The surface this binder covers, on a DUF4352 domain-containing protein from Clostridium, is made mostly of loops around one short helical turn, and it mixes aromatic side chains with polar and charged ones.

The target's sequence is: MDNKINEKTEEDKGPLSIGETAYINDENGVKSMAITIDNVKLTDERNQFSEKEAEKVVVIEYTYENIADEENLYVFDSNFKVYDASGNVLETYPAGAEKYPQAISKGKKCTANMSFALNNESNNLELEFYDNMFNGKASEVFNISAE

The starting design, a 94-residue minibinder, is: EDAKKALAKFFSVKVIKEFVLKVVEILYKEDKYGITEEEIDRLIEEPEEKDDREDLFEYIEDVAERLAPGDGGYFKEKFAYMYRQFVKAVEKKQ

The predicted pose of the binder on its target:
């Protein structure tokens, strides 16, 4: 399989889809982590203690792997920005999560859920992933759709 | 404890205020305690008179405790990770 320099994304042009894995390289061009959006689904679950209004609630399941980072890797909802089909950013929704993210050491994987309020007729979403939540530019972009 | 001393000795008031603002924004989105945008604005403005790094570290802990009381180890783990990412982002800019 061809090994690509992370600064060249010509073979992975365009946003990724559900089930496709994004690889993030460190400053030396070595793969340091991976992230995959496993599924995106609508739920009828509502949090009776939240004042947030949600026409629809979207549950996003994702898996991240610490490939080469000597520090623990921890990916949670703040590593993402999710946009509806009109380009509006979605707010997180406090639905009961069954899988919580955890900090993981090198060579380990974690699967977690996160939930968002969706107030758009379209179920199409753009998800931006930030390997560092304080960076101003997304590390990878996914085009996904809730079922 | 060791992270608190490192924070106090390493970063300027401005850098710590940026971190606090980001933490508050992230925790507000959890919608756990009914925090209002007005309350967030007040918290953001509170630290202007703190010019001692140890005072700012105590402020960060105080804000975290007020916004997520009883969230236990889960909040502390998030906080530690957010702090580490924030430090990396600041160092990258320098």
């Amino acid at each position: 399989m061809d090994n690509k320099i992370n600064e060249k994304t010509e073979e992975d042009k365009g946003p990724l889809s559900i089930g496709e894995t994004a690889y993030i390289n460190d400053e030396n061009g070595v793969k340091s982590m991976a992230i995959t959006i496993d599924n995106v689904k609508l739920t009828d679950e509502r949090n009776q203690f939240s004042e947030k209004e949600a026409e629809k609630v979207v549950v996003i399941e994702y898996t991240y792997e610490n490939i080469a980072d000597e520090e623990n890797l921890y990916v949670f909802d703040s590593n993402f920005k999710v946009y509806d089909a009109s380009g509006n950013v979605l707010e997180t929704y406090p639905a009961g999560a069954e899988k919580y993210p955890q900090a993981i050491s090198k060579g380990k994987k974690c699967t977690a859920n996160m939930s968002f309020a969706l107030n758009n007729e379209s179920n199409n979403l753009e998800l931006e992933f930030y390997d560092n939540m304080f960076n101003g530019k997304a590390s990878e972009v996914f085009n996904i759709s809730a079922e | 404890e060791d992270a608190k001393k490192a924070l106090a000795k390493f970063f300027s008031v401005k850098v710590i205020k940026e971190f606090v603002l980001k933490v508050v924004e992230i925790l507000y989105k959890e919608d756990k305690y009914g925090i209002t945008e007005e309350e967030i604005d007040r918290l953001i403005e509170e630290p202007e008179e703190k010019d001692d790094r140890e005072d700012l570290f105590e402020y960060i802990e105080d804000v975290a405790e007020r916004l997520a009381p009883g969230d236990g180890g889960y909040f502390k783990e998030k906080f530690a990770y957010m702090y580490r990412q924030f430090v990396k982002a600041v160092e990258k800019k320098q």

Nothing here is measured in a laboratory: all structures and effects on binding are computed. Each round mutates the best design so far, called the reference, and is compared with it. The first reference is the starting design, which the model cannot place reliably on the target, so its residues have no known partners.

Does Lys29→Thr, in the binder's second helix, make this a better binder? No, it is predicted to be no different. A long, positive side chain becomes short and neutral, but the placement stays uncertain.

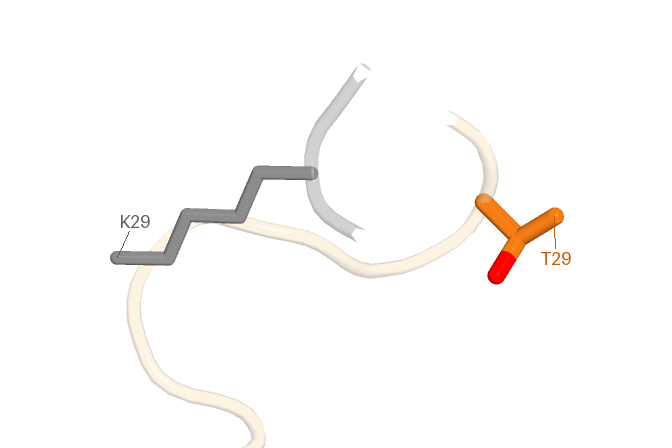
Lys29→Thr, with the old binder overlaid on the new pose and no target residue near enough to draw; in close-ups the old side chain is gray, the new one orange and target residues blue. Only one of the repeated predictions is pictured each time, with dashes for its possible hydrogen bonds; the text follows the consensus of the predictions, so the two can differ.

Is the binder improved by Lys29→Trp/Lys78→Phe/Met82→Phe, which puts aromatic rings on its second and fifth helices? It appears not; predicted binding hardly changes. Such rings can bury a lot of surface, yet these bring no settled pose.

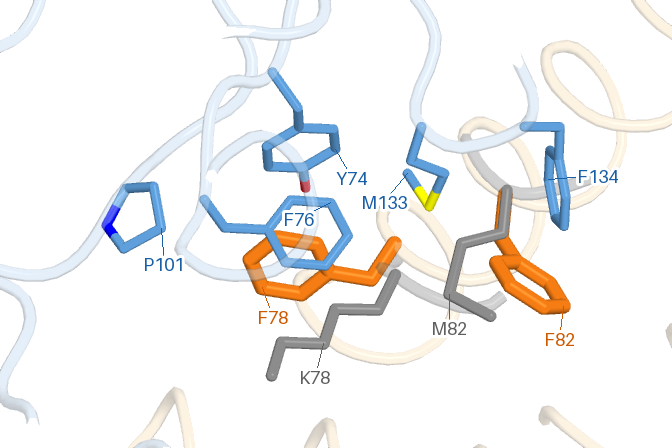
Met82→Phe and Lys78→Phe, with target Tyr74, Phe76, Pro101, Met133 and Phe134.

How does Lys92→Ile, near the end of the binder's fifth helix, change binding? The model leaves it about as it is. Trading this charge for a hydrophobic group does not establish an interface.

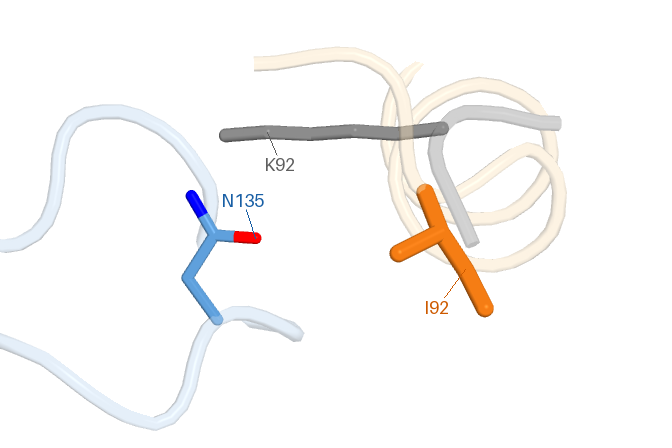
Lys92→Ile, with target Asn135.

Is Tyr74→Trp, a larger ring early in the binder's fifth helix, deleterious? No, it is predicted to be neutral. The pose is still in doubt, so the tryptophan cannot be assigned any partner.

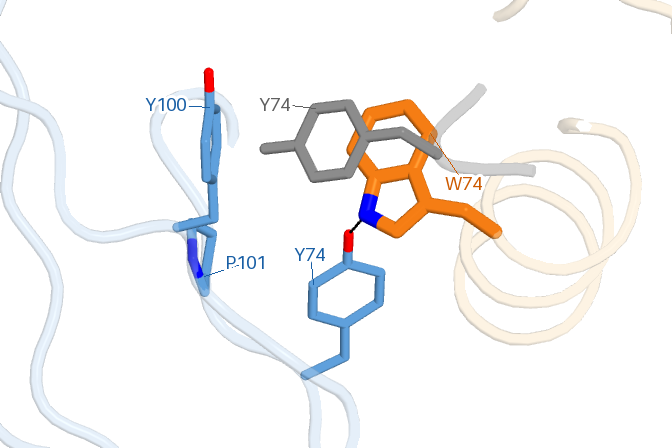
Binder Tyr74→Trp, with target Tyr74, Tyr100 and Pro101.

In what direction, if any, would Glu77→Ile on that same helix move binding? Computed binding stays put. Removing the acid leaves the docking unresolved, which tells us little about what this position would need in a formed interface.

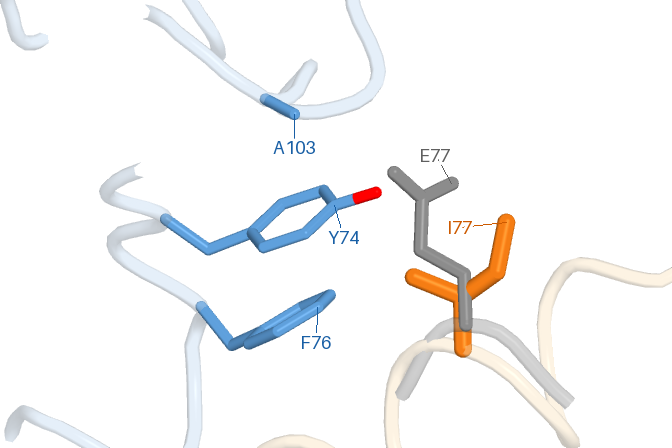
Glu77→Ile, with target Tyr74, Phe76 and Ala103.

What would Ile26→Leu/Glu77→Ser/Gln85→Phe, spread over the binder's second and fifth helices, do to target engagement? Engagement is predicted to weaken. With no dependable pose before or after, contacts offer no explanation, and no one mutation can be blamed.

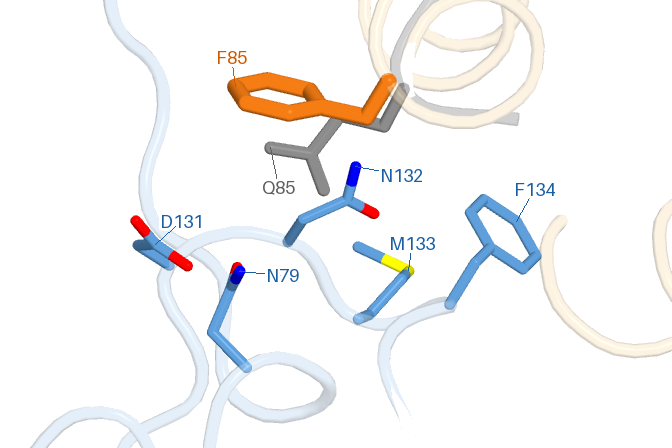
Gln85→Phe, with target Asn79, Asp131, Asn132, Met133 and Phe134.

Does Ala68→Gly, in a binder loop, make a better binder? Yes, by prediction it does, and the mutant becomes the reference. The binder now has a defined pose, although Gly68 makes no lasting contact with the target. Glycine permits backbone angles that alanine disfavors, so the benefit may come indirectly, through the loop's shape.

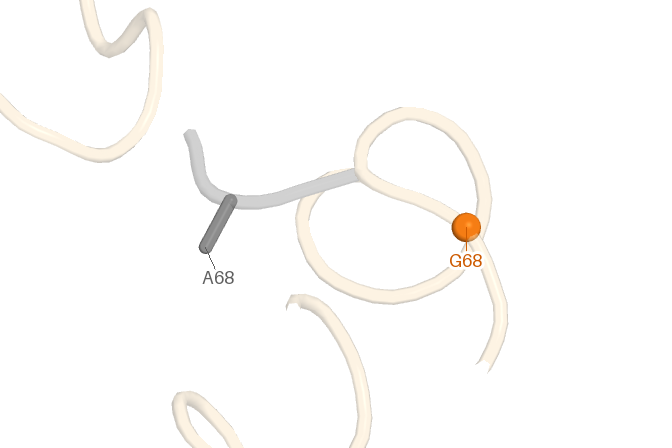
Ala68→Gly, with the old binder overlaid on the new pose and no target residue near enough to draw.

In this reference, binder loop residue Asp31 grazes target Pro94, while its neighbor Lys32 has no regular partner. Binder Tyr81, on the fifth helix, rests against target Tyr74 and Met133 and hydrogen bonds to the backbone of that tyrosine. Is the design improved by Asp31→Glu/Lys32→Asp/Tyr81→Trp? It appears not; predicted binding worsens and the pose becomes unreliable again. Tryptophan may be too bulky here, or the charge reversal may upset the loop, but the round cannot separate these ideas.

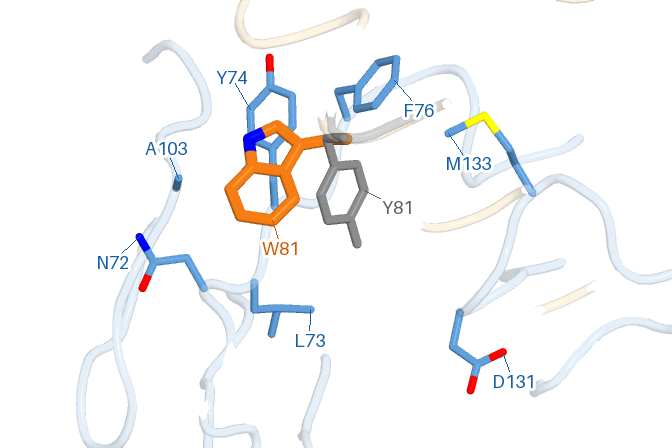
Tyr81→Trp, with target residues including Tyr74, Phe76, Asp131 and Met133.

Binder Gln85, further along the fifth helix, hydrogen bonds to the backbone of target Asp131 and Met133 and lies against Asn132 and Phe134. How does Gln85→Arg change binding? It leaves predicted binding much as it is, and glutamine stays. Arginine forms a salt bridge with target Asp69, packs along Asn132, Met133 and Phe134, and keeps the bond from its own backbone to Asn132. It gives up the glutamine's side-chain hydrogen bonds, so gain and loss plausibly cancel.

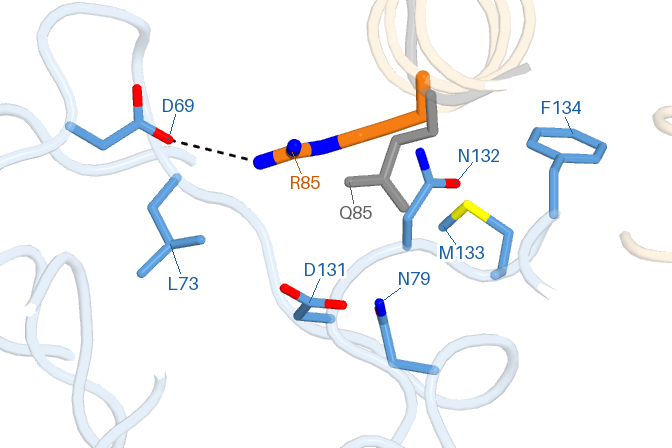
Gln85→Arg, with target residues including Asp69, Asp131, Asn132, Met133 and Phe134.

Binder Asp31 still only brushes target Pro94, and the binder's Tyr74 and Tyr81 both pack against and hydrogen bond to the target's Tyr74, with Tyr81 also touching Met133. Is Asp31→Glu/Tyr74→Arg/Tyr81→Ser deleterious? No; it is predicted to be highly advantageous, and all three mutations pass into the new reference.

Binder Glu31 now lies against target Ser50 and Lys52 and hydrogen bonds to Ser50 and the backbone of Glu51, despite the latter's like charge. Arg74 leans on target Tyr100, and Ser81 fits against target Tyr74 and Phe76. Elsewhere, binder Lys32 meets target Pro94, and Gln85 exchanges its bond to target Asp131 for one to Asn79. Perhaps the small serine lets the helix settle against the target's rings while the longer acid reaches another loop. No single mutation earns the credit, and Glu31 was also in the combination that lost its pose.

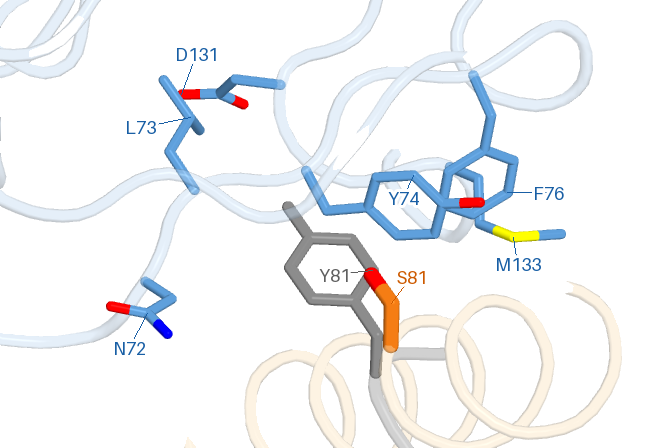
Tyr81→Ser, with target residues including Tyr74, Phe76, Asp131 and Met133.

Binder Lys4, in the first helix, has no steady partner; Lys29 hydrogen bonds through its backbone to target Lys52; and Phe86, in the fifth helix, packs against target Phe134. In what direction would Lys4→Tyr/Lys29→Glu/Phe86→Tyr move binding? Downward, the model says. All three positions keep their roles, and binder Arg84 gains a salt bridge with target Glu71, but Glu31 loses its bond to the backbone of target Glu51. A loosened hold on that loop may contribute, though the responsible mutation is unclear.

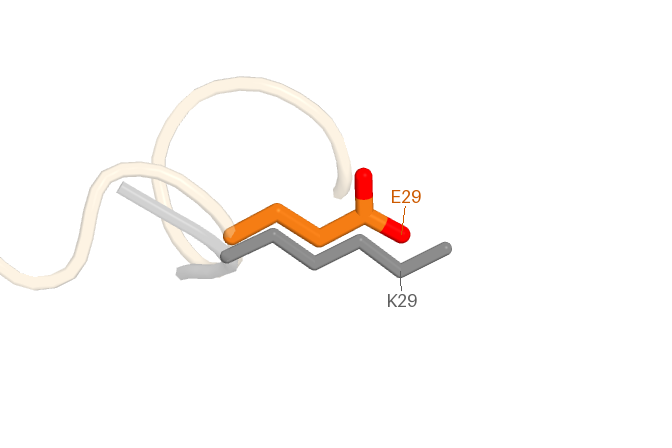
Lys29→Glu, with no target residue near enough to draw.

Binder Ala89, on the fifth helix, just skims target Asn132 and Phe134. What would Ala89→Tyr do to engagement? It is predicted to become much weaker. The new ring does pack against Phe134, and binder Arg84 pairs with target Glu71, but Glu31 no longer packs against target Ser50 or bonds to Glu51. The added bulk may tilt the binder, buying local contact at the expense of a distant part of the interface.

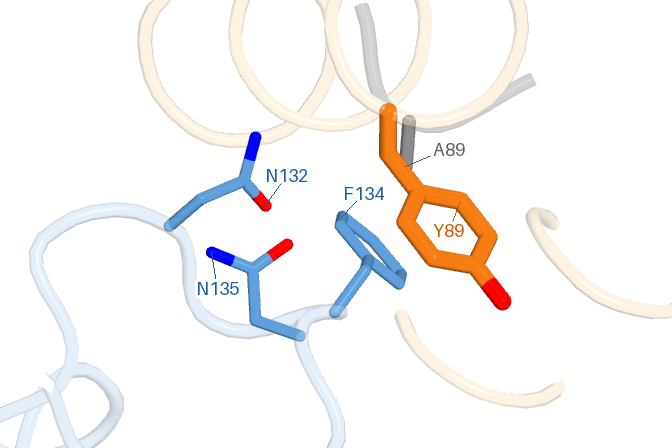
Ala89→Tyr, with target Asn132, Phe134 and Asn135.

Binder Ser12 sits in a loop with no consistent target contact. Does Ser12→Thr make a better binder? No, a far worse one in the prediction. Threonine finds no partner either, yet binder Lys29 loses its bond to target Lys52 and Glu31 lets go of target Ser50, while Arg84 gains target Glu71. Direct contacts cannot explain this; the branched side chain might alter the binder's own shape.

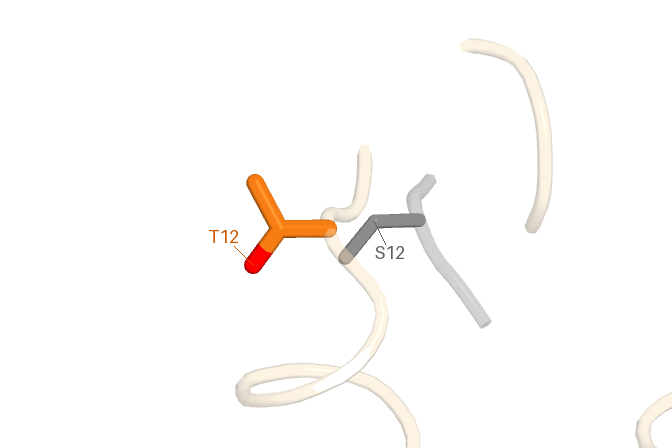
Ser12→Thr, with the old binder overlaid on the new pose and no target residue near enough to draw.

Binder Lys29 contributes its backbone hydrogen bond to target Lys52. Is the design improved by Lys29→Glu alone? It appears not; predicted binding worsens sharply. Glu29 only grazes target Lys52 and Thr92, the backbone bond disappears, and binder Glu31 loses its bonds to target Ser50 and Glu51. An acid near a lysine might seem attractive, but this one makes three in a row with binder Glu30 and Glu31, which may unsettle the segment. That would also fit the decline when it came with other mutations; threonine and tryptophan were tried only before there was a pose to disturb.

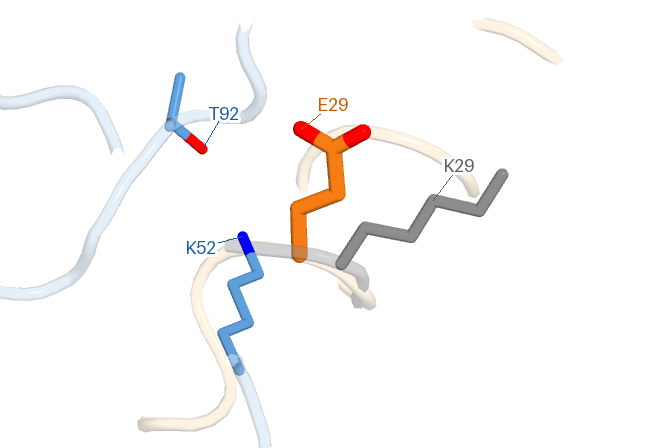
Lys29→Glu, with target Lys52 and Thr92.

Binder Glu30, in the second helix, sits near the like charge of target Asp77. Binder Glu77 packs against target Tyr74 and Ala103 and hydrogen bonds to the alanine's backbone, while Phe86 rests on target Phe134. How does Glu30→Asn/Glu77→Ile/Phe86→Tyr change binding? It severely erodes predicted binding. Asn30 removes the like-charge pairing but makes only glancing contacts, and Tyr86 stays on Phe134. Ile77 keeps target Tyr74 but loses Ala103, having no side-chain group that can hydrogen bond. Binder Lys32 and Lys78 also slip off target Pro94 and Tyr74, respectively. Together these losses seem to outweigh any electrostatic relief.

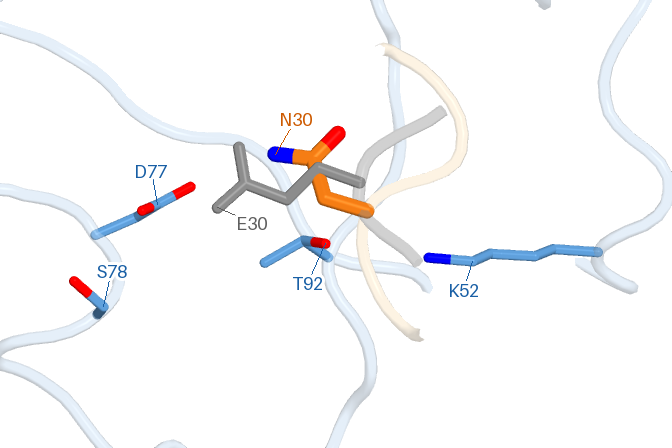
Glu30→Asn, with target Lys52, Asp77, Ser78 and Thr92.

Binder Lys22, on the second helix, lies against target Phe134. Is Lys22→Leu deleterious? Yes, strongly so in the model. Leucine hardly reaches the ring, binder Ser81 loses target Phe76, and Glu31 loses its bond to target Glu51. Lysine's long hydrocarbon stem probably spans a distance that the shorter leucine cannot, however hydrophobic it is.

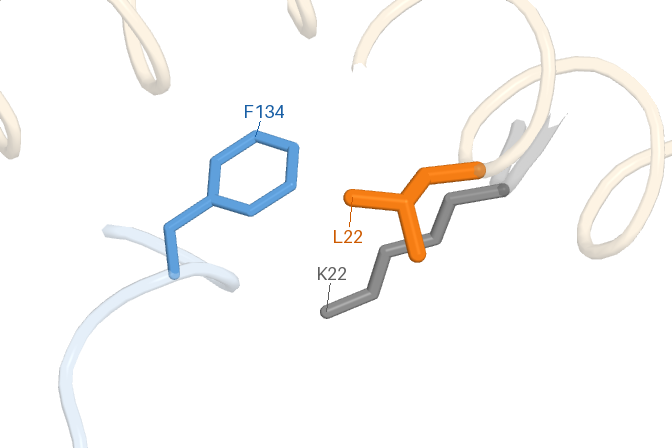
Lys22→Leu, with target Phe134.

Binder Ile35 is a loop residue with no persistent target partner. In what direction would Ile35→Leu move binding? Steeply downward, according to the prediction. Leucine makes no steady contact either. Binder Ile26 picks up target Ser78, but Glu31 loses packing against target Ser50 and its bond to Glu51. The cause is not evident, though isoleucine's shape may help support the loop carrying Glu31.

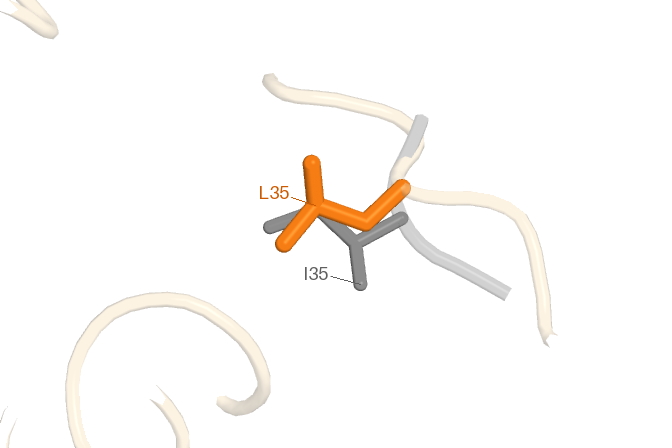
Ile35→Leu, with no target residue near enough to draw.

Binder Lys4 remains without a partner, Glu77 touches target Tyr74 and Ala103, and Phe86 touches target Phe134. What would Lys4→Tyr/Glu77→Ile/Phe86→Tyr do to engagement? Expect much weaker engagement. Tyr4 finds nothing to hold and Tyr86 keeps Phe134, while Ile77 again loses Ala103 and binder Ser81 parts from target Phe76. The missing Ala103 bond is a reasonable suspect, and would have had no settled interface to support when Glu77→Ile was neutral alone. But Tyr86 appears in both of these Ile77 combinations and is never tested alone.

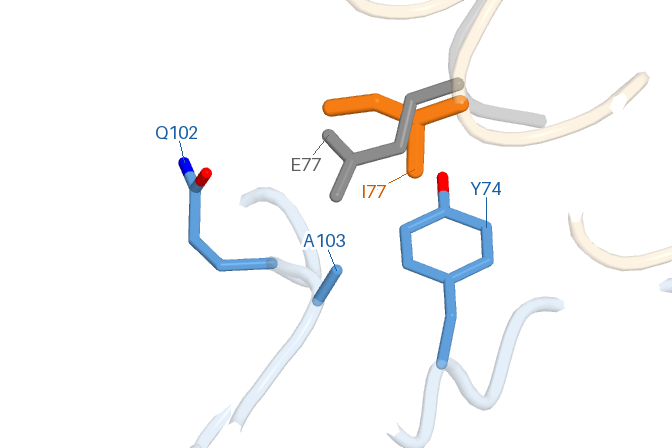
Glu77→Ile, with target Tyr74, Gln102 and Ala103.

The best design overall is therefore the reference carrying Asp31→Glu/Ala68→Gly/Tyr74→Arg/Tyr81→Ser. It has a confidently modelled interface and is predicted to bind far better than the starting design.

Its sequence is: EDAKKALAKFFSVKVIKEFVLKVVEILYKEEKYGITEEEIDRLIEEPEEKDDREDLFEYIEDVAERLGPGDGGRFKEKFASMYRQFVKAVEKKQ

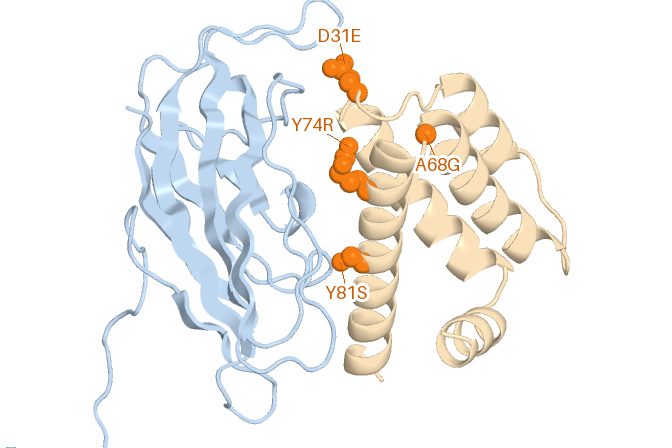
The whole final complex, with the target pale blue, the binder pale orange and the side chains that differ from the start as orange spheres.

The predictions favor a binder that covers the target's hydrophobic side chains and supplies polar partners around them. Target Tyr74, Phe76 and Met133 are covered by the binder's fifth helix, with a small Ser81, a nonpolar Met82 and the long stem of Lys78, whose charge pairs with target Asp77. Target Phe134 is met by binder Phe19, Phe86 and the far-reaching Lys22, and target Tyr100 by Arg74. Around this patch, the favored design uses binder Glu77 to bond to the backbone of target Ala103, Gln85 to bond to target Asn79 and Met133, and Lys88 to pair with target Glu71. At the target's Ser50–Lys52 loop, it relies on the backbone of binder Lys29 and on Glu31, whose hold weakens in many of the poorer variants.

The predictions also favor keeping binder Gly68, Ser12 and Ile35, although none steadily touches the target. They argue against a bulky ring at binder position 89, an acid at 29 and leucine at 22, and, less certainly, against the combinations that pair Ile77 with Tyr86. A new salt bridge or ring contact is not enough on this surface if the existing hydrogen bonds are given up to make it.